Designing a minibinder against an Activator of Hsp90 ATPase 1 family protein

A histidine sits on an exposed beta strand of the target, with arginines nearby and a patch of small and nonpolar residues beside it. The target is an Activator of Hsp90 ATPase 1 family protein from Acidothermus, possibly a single domain of it, and the binder is a 63-residue helical miniprotein.

Target sequence: MTETQALETPLTVEPVHVTFVPQRVELTADLRLGAMRRRVFDALLQPATWWPLQRGAVVVEPRVGGRVYVDYADGCGVLLGHVTRLLPPEEFVVAGAFGLPGPAIGVWETRLSTEDRTTRLVARLCVVGEVDESARRGLLRDWDAAYAALAAHFPA

Starting binder sequence: GDEEFEREIRELEEAARRAGQRLSDDFIQFLRQLYEFAKSSPELQPLLEQVMRNTLETYEAMQ

In silico complex, binder last:
Amino acid sequence: MTETQALETPLTVEPVHVTFVPQRVELTADLRLGAMRRRVFDALLQPATWWPLQRGAVVVEPRVGGRVYVDYADGCGVLLGHVTRLLPPEEFVVAGAFGLPGPAIGVWETRLSTEDRTTRLVARLCVVGEVDESARRGLLRDWDAAYAALAAHFPA
Amino acid sequence: GDEEFEREIRELEEAARRAGQRLSDDFIQFLRQLYEFAKSSPELQPLLEQVMRNTLETYEAMQ
């Protein structure tokens, strides 16, 4: 039996409800670094000295409202955020989208303290917005790689 | 509201001036964009508050 002329009946189309449900992603790091706080803090302001990227280099403009961005050269790059706290040699905070493709905003905090002639670095990135699984994995990969490189730069 | 946010921006500008600094236009634009985003996304309100507070406190620490 062939049901044929339901073709004249329009398909019922359910309304598609697209809602923005913000995701919260939090990454942390807690490192002991074999240098004094001032040396570590200066390195945070010059990430090209320790943070290897496949392409480009991270640049920091060291002032409140200063840009933090990846410079690919030739005028190309990715804005990561702006400096919102800069208190040498203790605190460095950046707020921005960190190159994420969805609408998202994060705050990247770094605090330094002295422990037994070394520096303890505690860092946190909290991002709120549309962060899909691929973006989340990329953030974690880049986060882990950055702090592994920093630890190698200042071996305890 | 919008009026309170504009007062907060002026407060930041004054704090920057007292610290011998100036808010850049692109940073102010970032703050305005964050504010507009936070109006429609309540989970962003605490981040907006953190950004505004961090900026103000940094300028105050410079004095």
């Amino acid at each position: 039996m062939t049901e044929t002329q339901a073709l004249e009946t329009p398909l019922t189309v359910e309304p598609v409800h697209v809602t923005f449900v913000p995701q919260r992603v939090e990454l942390t790091a807690d490192l002991r670094l074999g240098a004094m706080r001032r040396r570590v803090f200066d390195a945070l302001l010059q990430p090209a000295t320790w943070w290897p990227l496949q392409r480009g280099a991270v640049v920091v403009e060291p002032r409140v409202g200063g840009r933090v961005y990846v410079d690919y050269a030739d005028g190309c790059g990715v804005l990561l955020g702006h400096v919102t706290r800069l208190l040498p040699p203790e605190e460095f905070v950046v707020a921005g989208a960190f190159g994420l493709p969805g609408p998202a905003i994060g705050v990247w905090e770094t605090r330094l303290s002295t422990e037994d002639r070394t520096t303890r670095l505690v860092a946190r990135l909290c991002v709120v917005g549309e962060v899909d699984e691929s973006a989340r994995r990329g953030l974690l990969r880049d986060w882990d790689a950055a702090y592994a490189a920093l630890a190698a730069h200042f071996p305890a | 509201g919008d009026e309170e946010f504009e007062r907060e921006i002026r407060e930041l500008e004054e704090a920057a001036r007292r610290a011998g600094q100036r808010l850049s236009d692109d940073f102010i634009q970032f703050l305005r964009q964050l504010y507009e985003f936070a109006k429609s996304s309540p989970e962003l309100q605490p981040l907006l508050e953190q950004v505004m507070r961090n900026t103000l406190e940094t300028y105050e620490a410079m004095q």

Every structure here is computed, and every outcome comes from a prediction about the interface rather than a measured affinity.

The binder lays helices 2 and 3 across the target's strands, covering that histidine, His82, and reaching the adjoining loops. Each mutant is compared with the reference, the best design up to that point, which is initially the starting binder. Changes always refer to the binder.

1. The binder's Thr58, in helix 3, rests against the target's Val64 and Arg85 and hydrogen-bonds to the backbone of Thr84. Does binding survive T58N intact? Prediction: no, it weakens. Asn58 keeps the same packing partners, but its hydrogen bond goes to the target's Leu86 backbone. Threonine's methyl group may suit this partly nonpolar spot better than an amide does.

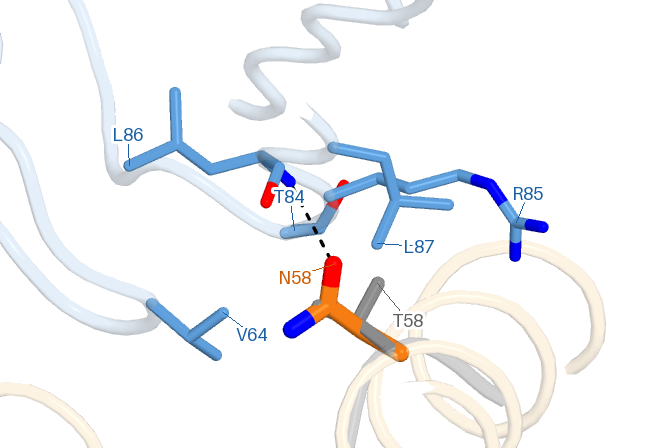
T58N beside the target's Val64, Thr84, Arg85 and Leu86; in the close-ups, the old side chain is gray, the new one orange and the target's residues blue. The close-ups each come from a single predicted structure, whose polar contacts are dashed; the text counts only contacts that most of the models share.

2. Leu47, in helix 3 of the binder, nestles against the target's Ile105 and Val128. Does L47Y leave binding unchanged? Prediction: no, binding goes down. Tyr47 touches the target's Val107, Cys126 and Val128, while the binder's Phe30 and Leu44 take up contact with Ile105. The larger, polar-tipped ring probably fits this patch less well than leucine.

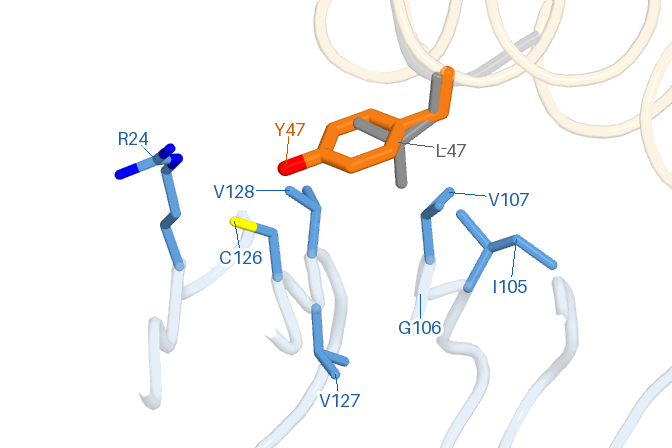
L47Y with the target's Ile105, Val107, Cys126 and Val128.

3. In helix 2, the binder's Asp26 forms a salt bridge with the target's Arg67. Is D26N likely to make the binder stickier toward the target? Prediction: no, likely less sticky. Asn26 only grazes the target's His82, and elsewhere the binder's Glu43 loses contact with the target's Pro22. Asparagine is close to aspartate in shape, so the missing charge is the likely cause.

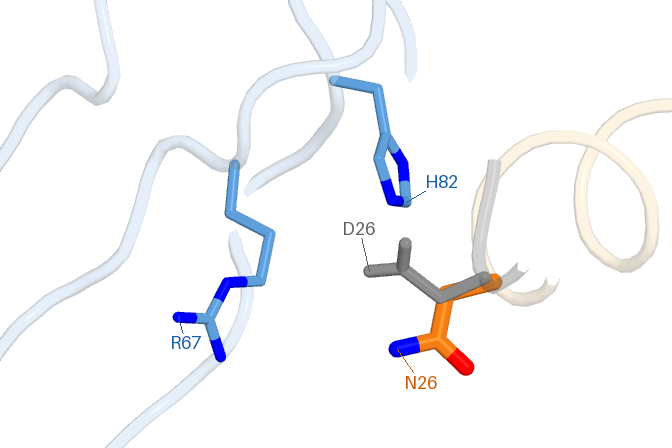
D26N with the target's Arg67 and His82.

4. The binder's Tyr59, near the end of helix 3, leans on Val64 in a target loop. Does binding survive Y59W intact? Prediction: no, it weakens. Trp59 still leans on Val64, so the contacts do not explain the loss. The bigger ring finds no additional partner.

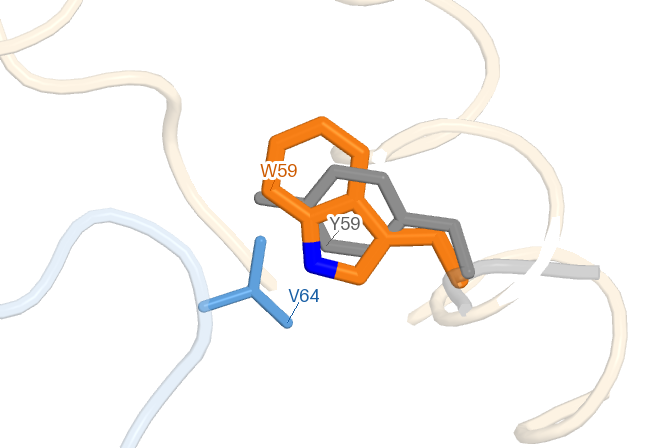
Y59W with the target's Val64.

5. Phe30, in the binder's helix 2, covers the target's His82, Ala95 and Gly96. Does F30K leave binding unchanged? Prediction: no, binding goes down sharply. The mutant cannot be placed reliably on the target. Alanine and glycine leave room for a broad ring to lie close to the strand, and a flexible, charged lysine is presumably a poor substitute.

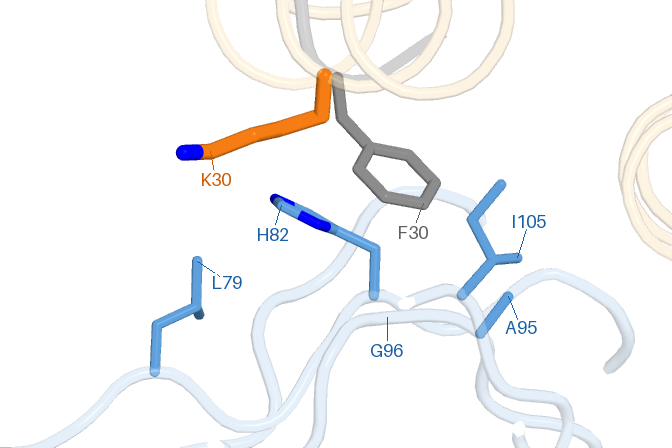
F30K with the target's His82, Ala95, Gly96 and Ile105.

6. Met62, at the end of the binder's helix 3, has no lasting contact with the target. Is M62R likely to make the binder stickier? Prediction: no, likely far less sticky. No dependable bound arrangement emerges, and the contacts offer no explanation. An added positive charge may be unwelcome near an arginine-rich site, or the change may disturb the binder itself.

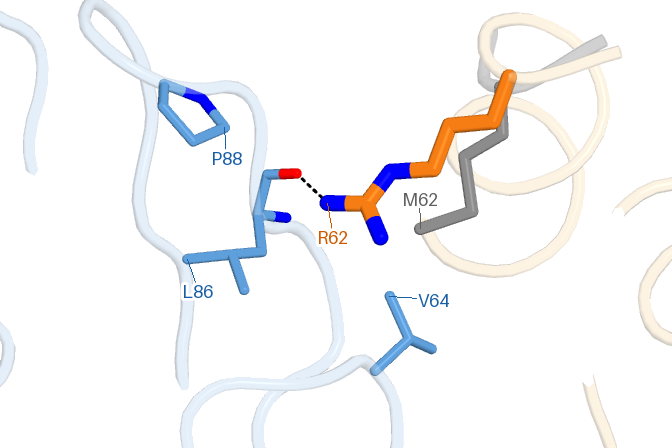
M62R with the target's Val64, Leu86 and Pro88.

7. The binder's Phe37, in helix 2, lies against the target's Ile105. Does binding survive F37L intact? Prediction: yes, essentially intact. Leu37 makes the same contact, suggesting that nonpolar surface is enough here and a ring is optional. With no clear gain, the reference keeps Phe37.

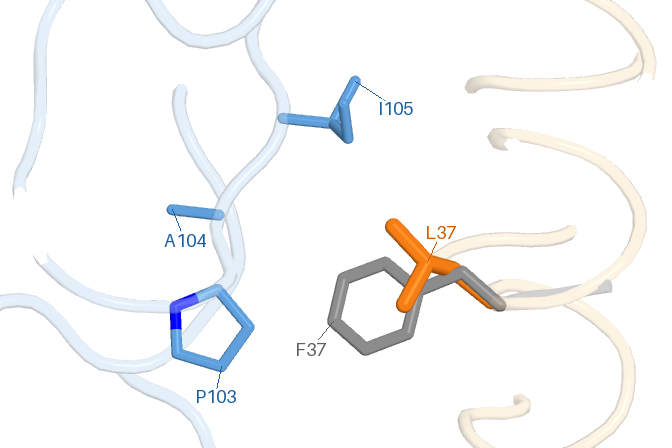
F37L with the target's Pro103, Ala104 and Ile105.

8. The reference pairs its Asp26 with the target's Arg67 in a salt bridge. Does D26L leave binding unchanged? Prediction: no, binding goes down. Leu26 lies against the target's Arg67 and His82, but that packing apparently cannot replace the attraction between opposite charges.

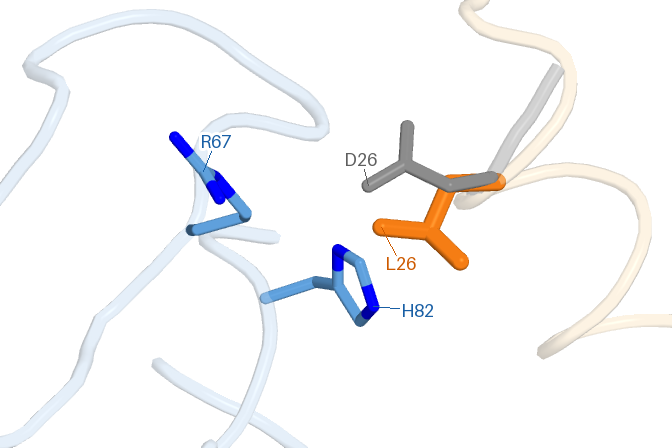
D26L with the target's Arg67 and His82.

9. The ring of the binder's Tyr59 rests on the target's Val64. Is Y59N likely to make the binder stickier? Prediction: no, likely less sticky. The short, polar Asn59 hardly reaches the valine. Since tryptophan also does worse, tyrosine's particular size and shape may be what suits this position.

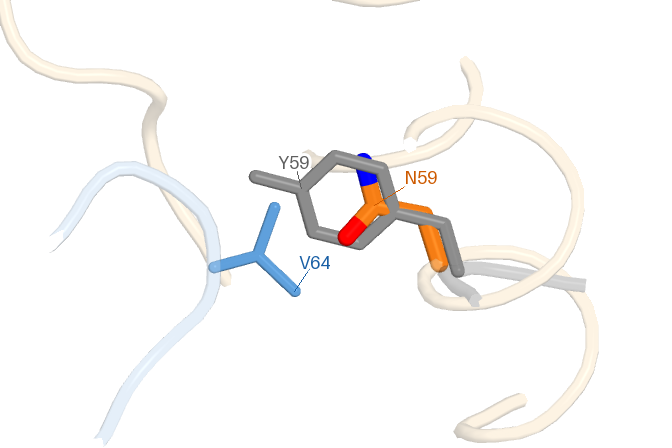
Y59N with the target's Val64.

10. Asn54, in the binder's helix 3, sits against the target's Thr84 and Arg85. Does binding survive N54Q intact? Prediction: yes, it stays about the same. The longer Gln54 trades those contacts for a hydrogen bond to the target's Glu109, seemingly an even exchange. The reference keeps Asn54.

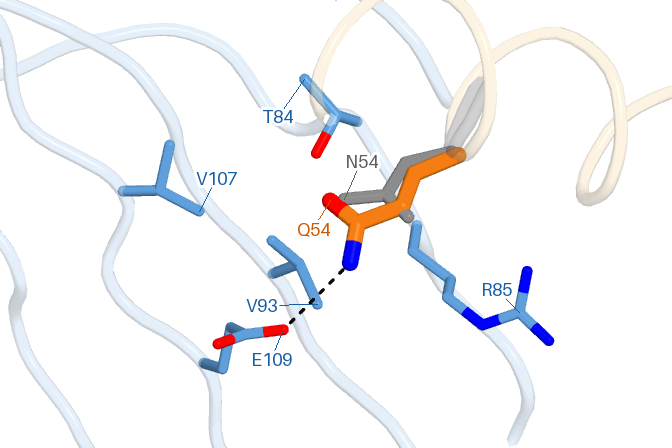
N54Q with the target's Thr84, Arg85 and Glu109.

11. The binder's Thr55, in helix 3, makes a backbone-to-backbone hydrogen bond with the target's Thr84. Does T55A leave binding unchanged? Prediction: no, binding goes up substantially. Ala55 retains that bond, and its neighbours adjust: Val51 now touches the target's Thr84, and Asn54 hydrogen-bonds to Arg85. The binder's Thr58 lets go of Arg85 and moves its hydrogen bond from the target's Thr84 backbone to that of Leu86. Alanine is small and favors helices, so it may let helix 3 settle better against the strand. This mutant becomes the reference.

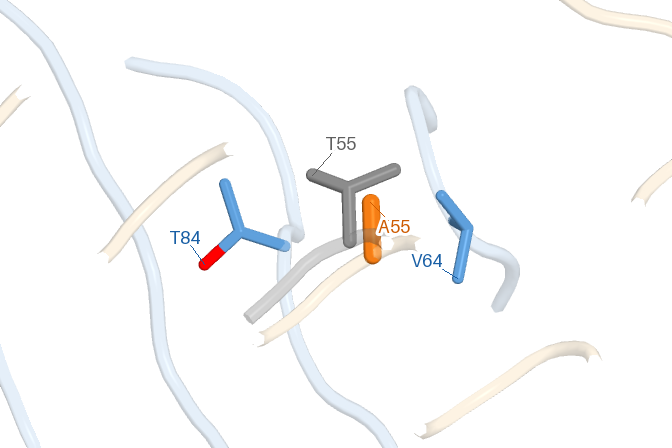
T55A with the target's Val64 and Thr84.

12. Asp25, early in the binder's helix 2, makes no consistent contact with the target. Is D25P likely to make the binder stickier? Prediction: no, likely about the same. Pro25 also stays clear of the interface, and proline is often tolerated in a helix's first turn. The change is not kept.

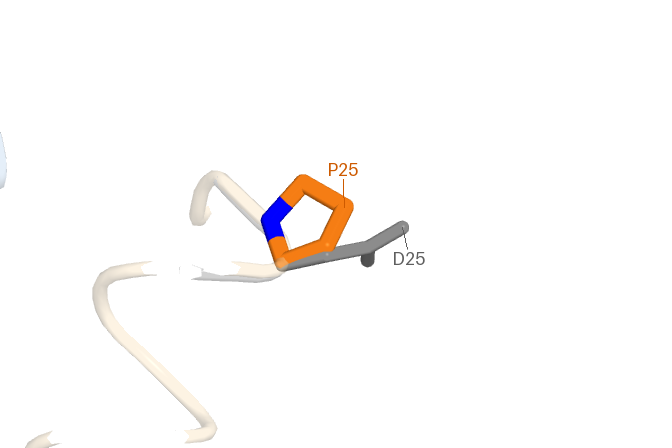
D25P, with no target residue close enough to be drawn.

13. In the current reference, Leu47 contacts the target's Ile105, Gly106, Val107 and Val128. Does binding survive L47E intact? Prediction: no, it weakens. Glu47 forms a salt bridge with the target's Arg24 but retains only Val107 from the earlier packing. The new charge pair apparently does not repay the lost nonpolar fit.

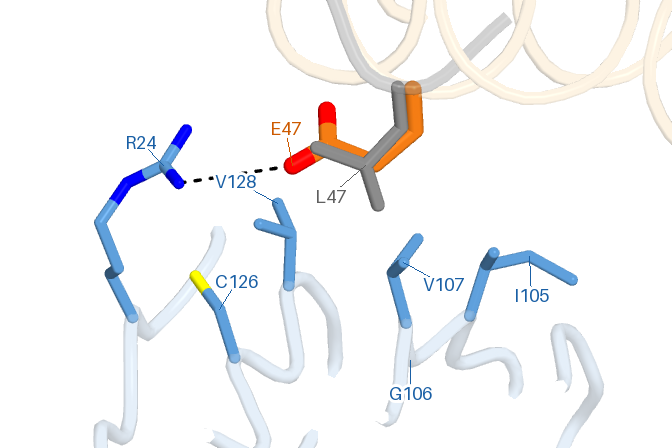
L47E with the target's Arg24, Ile105, Gly106, Val107 and Val128.

14. The binder's Asp26 now hydrogen-bonds to the target's His82. Does D26E leave binding unchanged? Prediction: yes, roughly unchanged. Glu26 only brushes the target's Arg67 and His82, yet avoids the loss seen with neutral replacements. A negative charge in this area may matter more than any exact contact. The reference keeps Asp26.

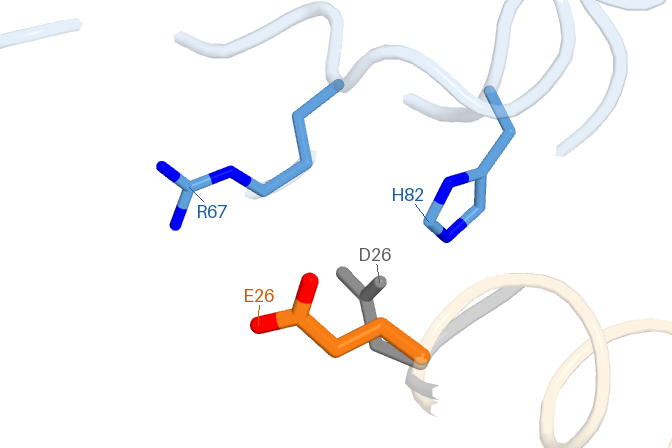
D26E with the target's Arg67 and His82.

15. Glu13, in the binder's helix 1, does not engage the target. Is E13Q likely to make the binder stickier? Prediction: no, likely unchanged. Gln13 forms no lasting contact either, so this charge is probably too remote to matter. The reference stays as it is.

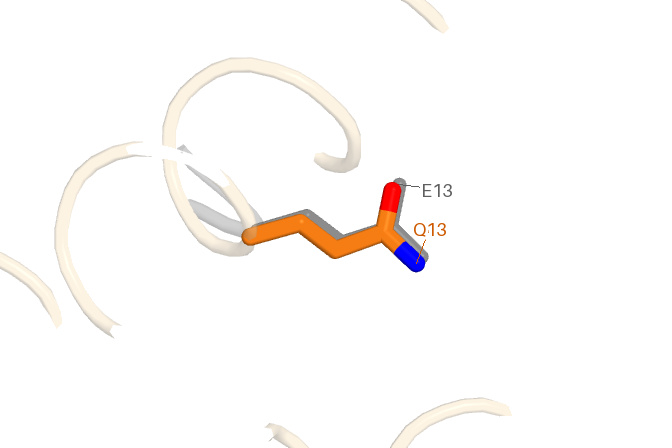
E13Q, with no target residue close enough to be drawn.

16. D26N returns, this time in the reference that carries Ala55, where Asp26 hydrogen-bonds to the target's His82. Does binding survive the change intact? Prediction: no, it weakens. Asn26 makes only glancing contact with His82. The same result in both backgrounds supports a preference for an acidic side chain here.

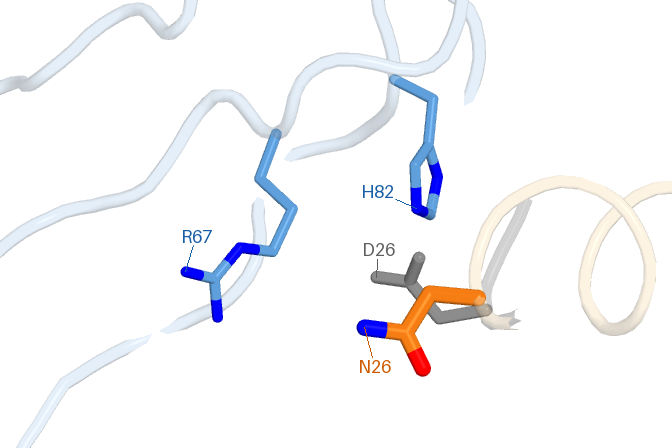
D26N in the Ala55 background, with the target's Arg67 and His82.

17. The binder's Asn54 lies against the target's Thr84 and Arg85 and now hydrogen-bonds to that arginine. Does N54D leave binding unchanged? Prediction: no, binding goes up substantially. Asp54 preserves the packing and turns the hydrogen bond into a salt bridge. It probably gains by adding a complementary charge with little alteration in shape, which glutamine does not offer. This mutant, carrying T55A+N54D, becomes the reference.

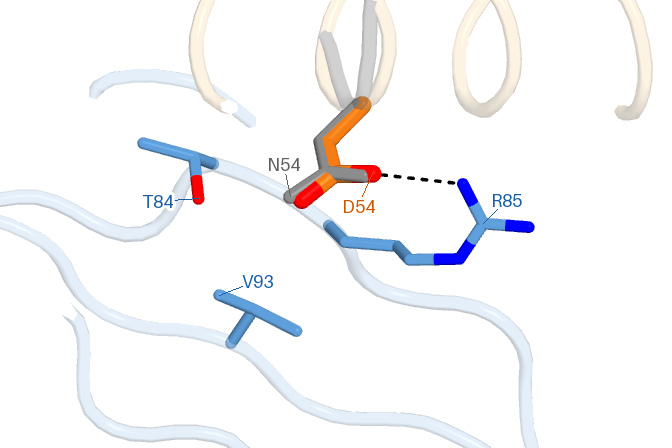
N54D with the target's Thr84, Arg85 and Val93.

18. Leu12, in the binder's helix 1, has no persistent contact with the target. Is L12I likely to make the binder stickier? Prediction: no, likely less sticky. Ile12 is also outside the interface, so target contacts cannot account for the loss. Isoleucine branches nearer the backbone and may upset the helix or the binder's internal packing.

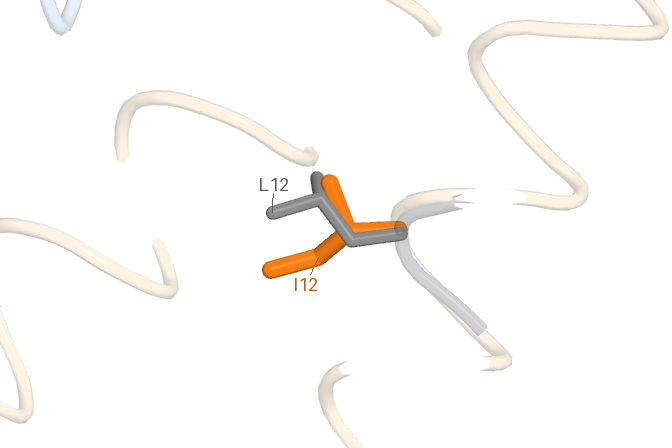
L12I, with no target residue close enough to be drawn.

19. The binder's Phe30 still spans the target's His82, Ala95 and Gly96. Does binding survive F30L intact? Prediction: no, it weakens greatly. As with lysine, the mutant has no reliable placement on the target. Leucine is nonpolar, so the position seems to need phenylalanine's broad, flat ring as well as its greasiness.

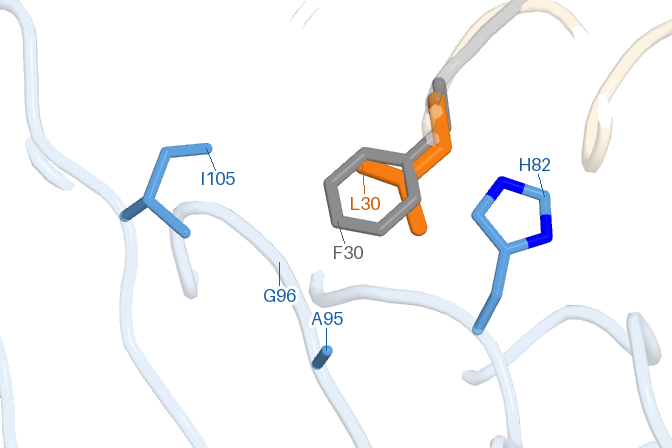
F30L with the target's His82, Ala95, Gly96 and Ile105.

The best design overall is T55A+N54D. It is predicted to bind far better than the starting binder, and its interface is modelled with confidence.

Final binder sequence: GDEEFEREIRELEEAARRAGQRLSDDFIQFLRQLYEFAKSSPELQPLLEQVMRDALETYEAMQ

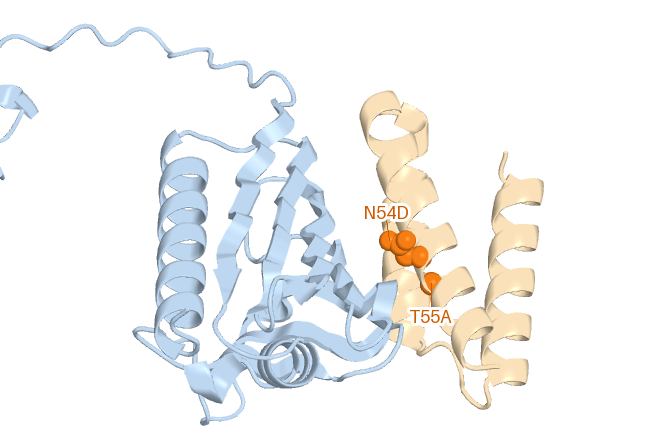
The whole final complex, with the target pale blue, the binder pale orange and the side chains that differ from the start as orange spheres.

What does this target want from a binder? The predictions favor nonpolar side chains of the right shape over its strands. The binder's Phe30 belongs over the target's His82, Ala95 and Gly96, and Leu47 against Ile105, Val107 and Val128. Position 37 accepts phenylalanine or leucine. The binder's Phe27, Leu34 and Leu44 extend this modelled surface, although no mutant tests them.

The predictions also favor acidic residues facing the target's arginines: aspartate or glutamate at binder position 26, near Arg67 and His82, and aspartate at 54, which joins the binder's Glu57 in pairing with Arg85. Alanine is preferred to threonine at 55, where helix 3 meets the backbone of the target's Thr84. Beside the target's Val64, the binder's Thr58 and Tyr59 outperform the replacements tried.

On the same computed evidence, avoid giving up the ring at binder position 30, removing the charge at 26, or putting a bulky or charged residue at 47. Arginine at 62 and isoleucine at 12 are also disfavored, so a position without steady target contacts is not automatically free to change.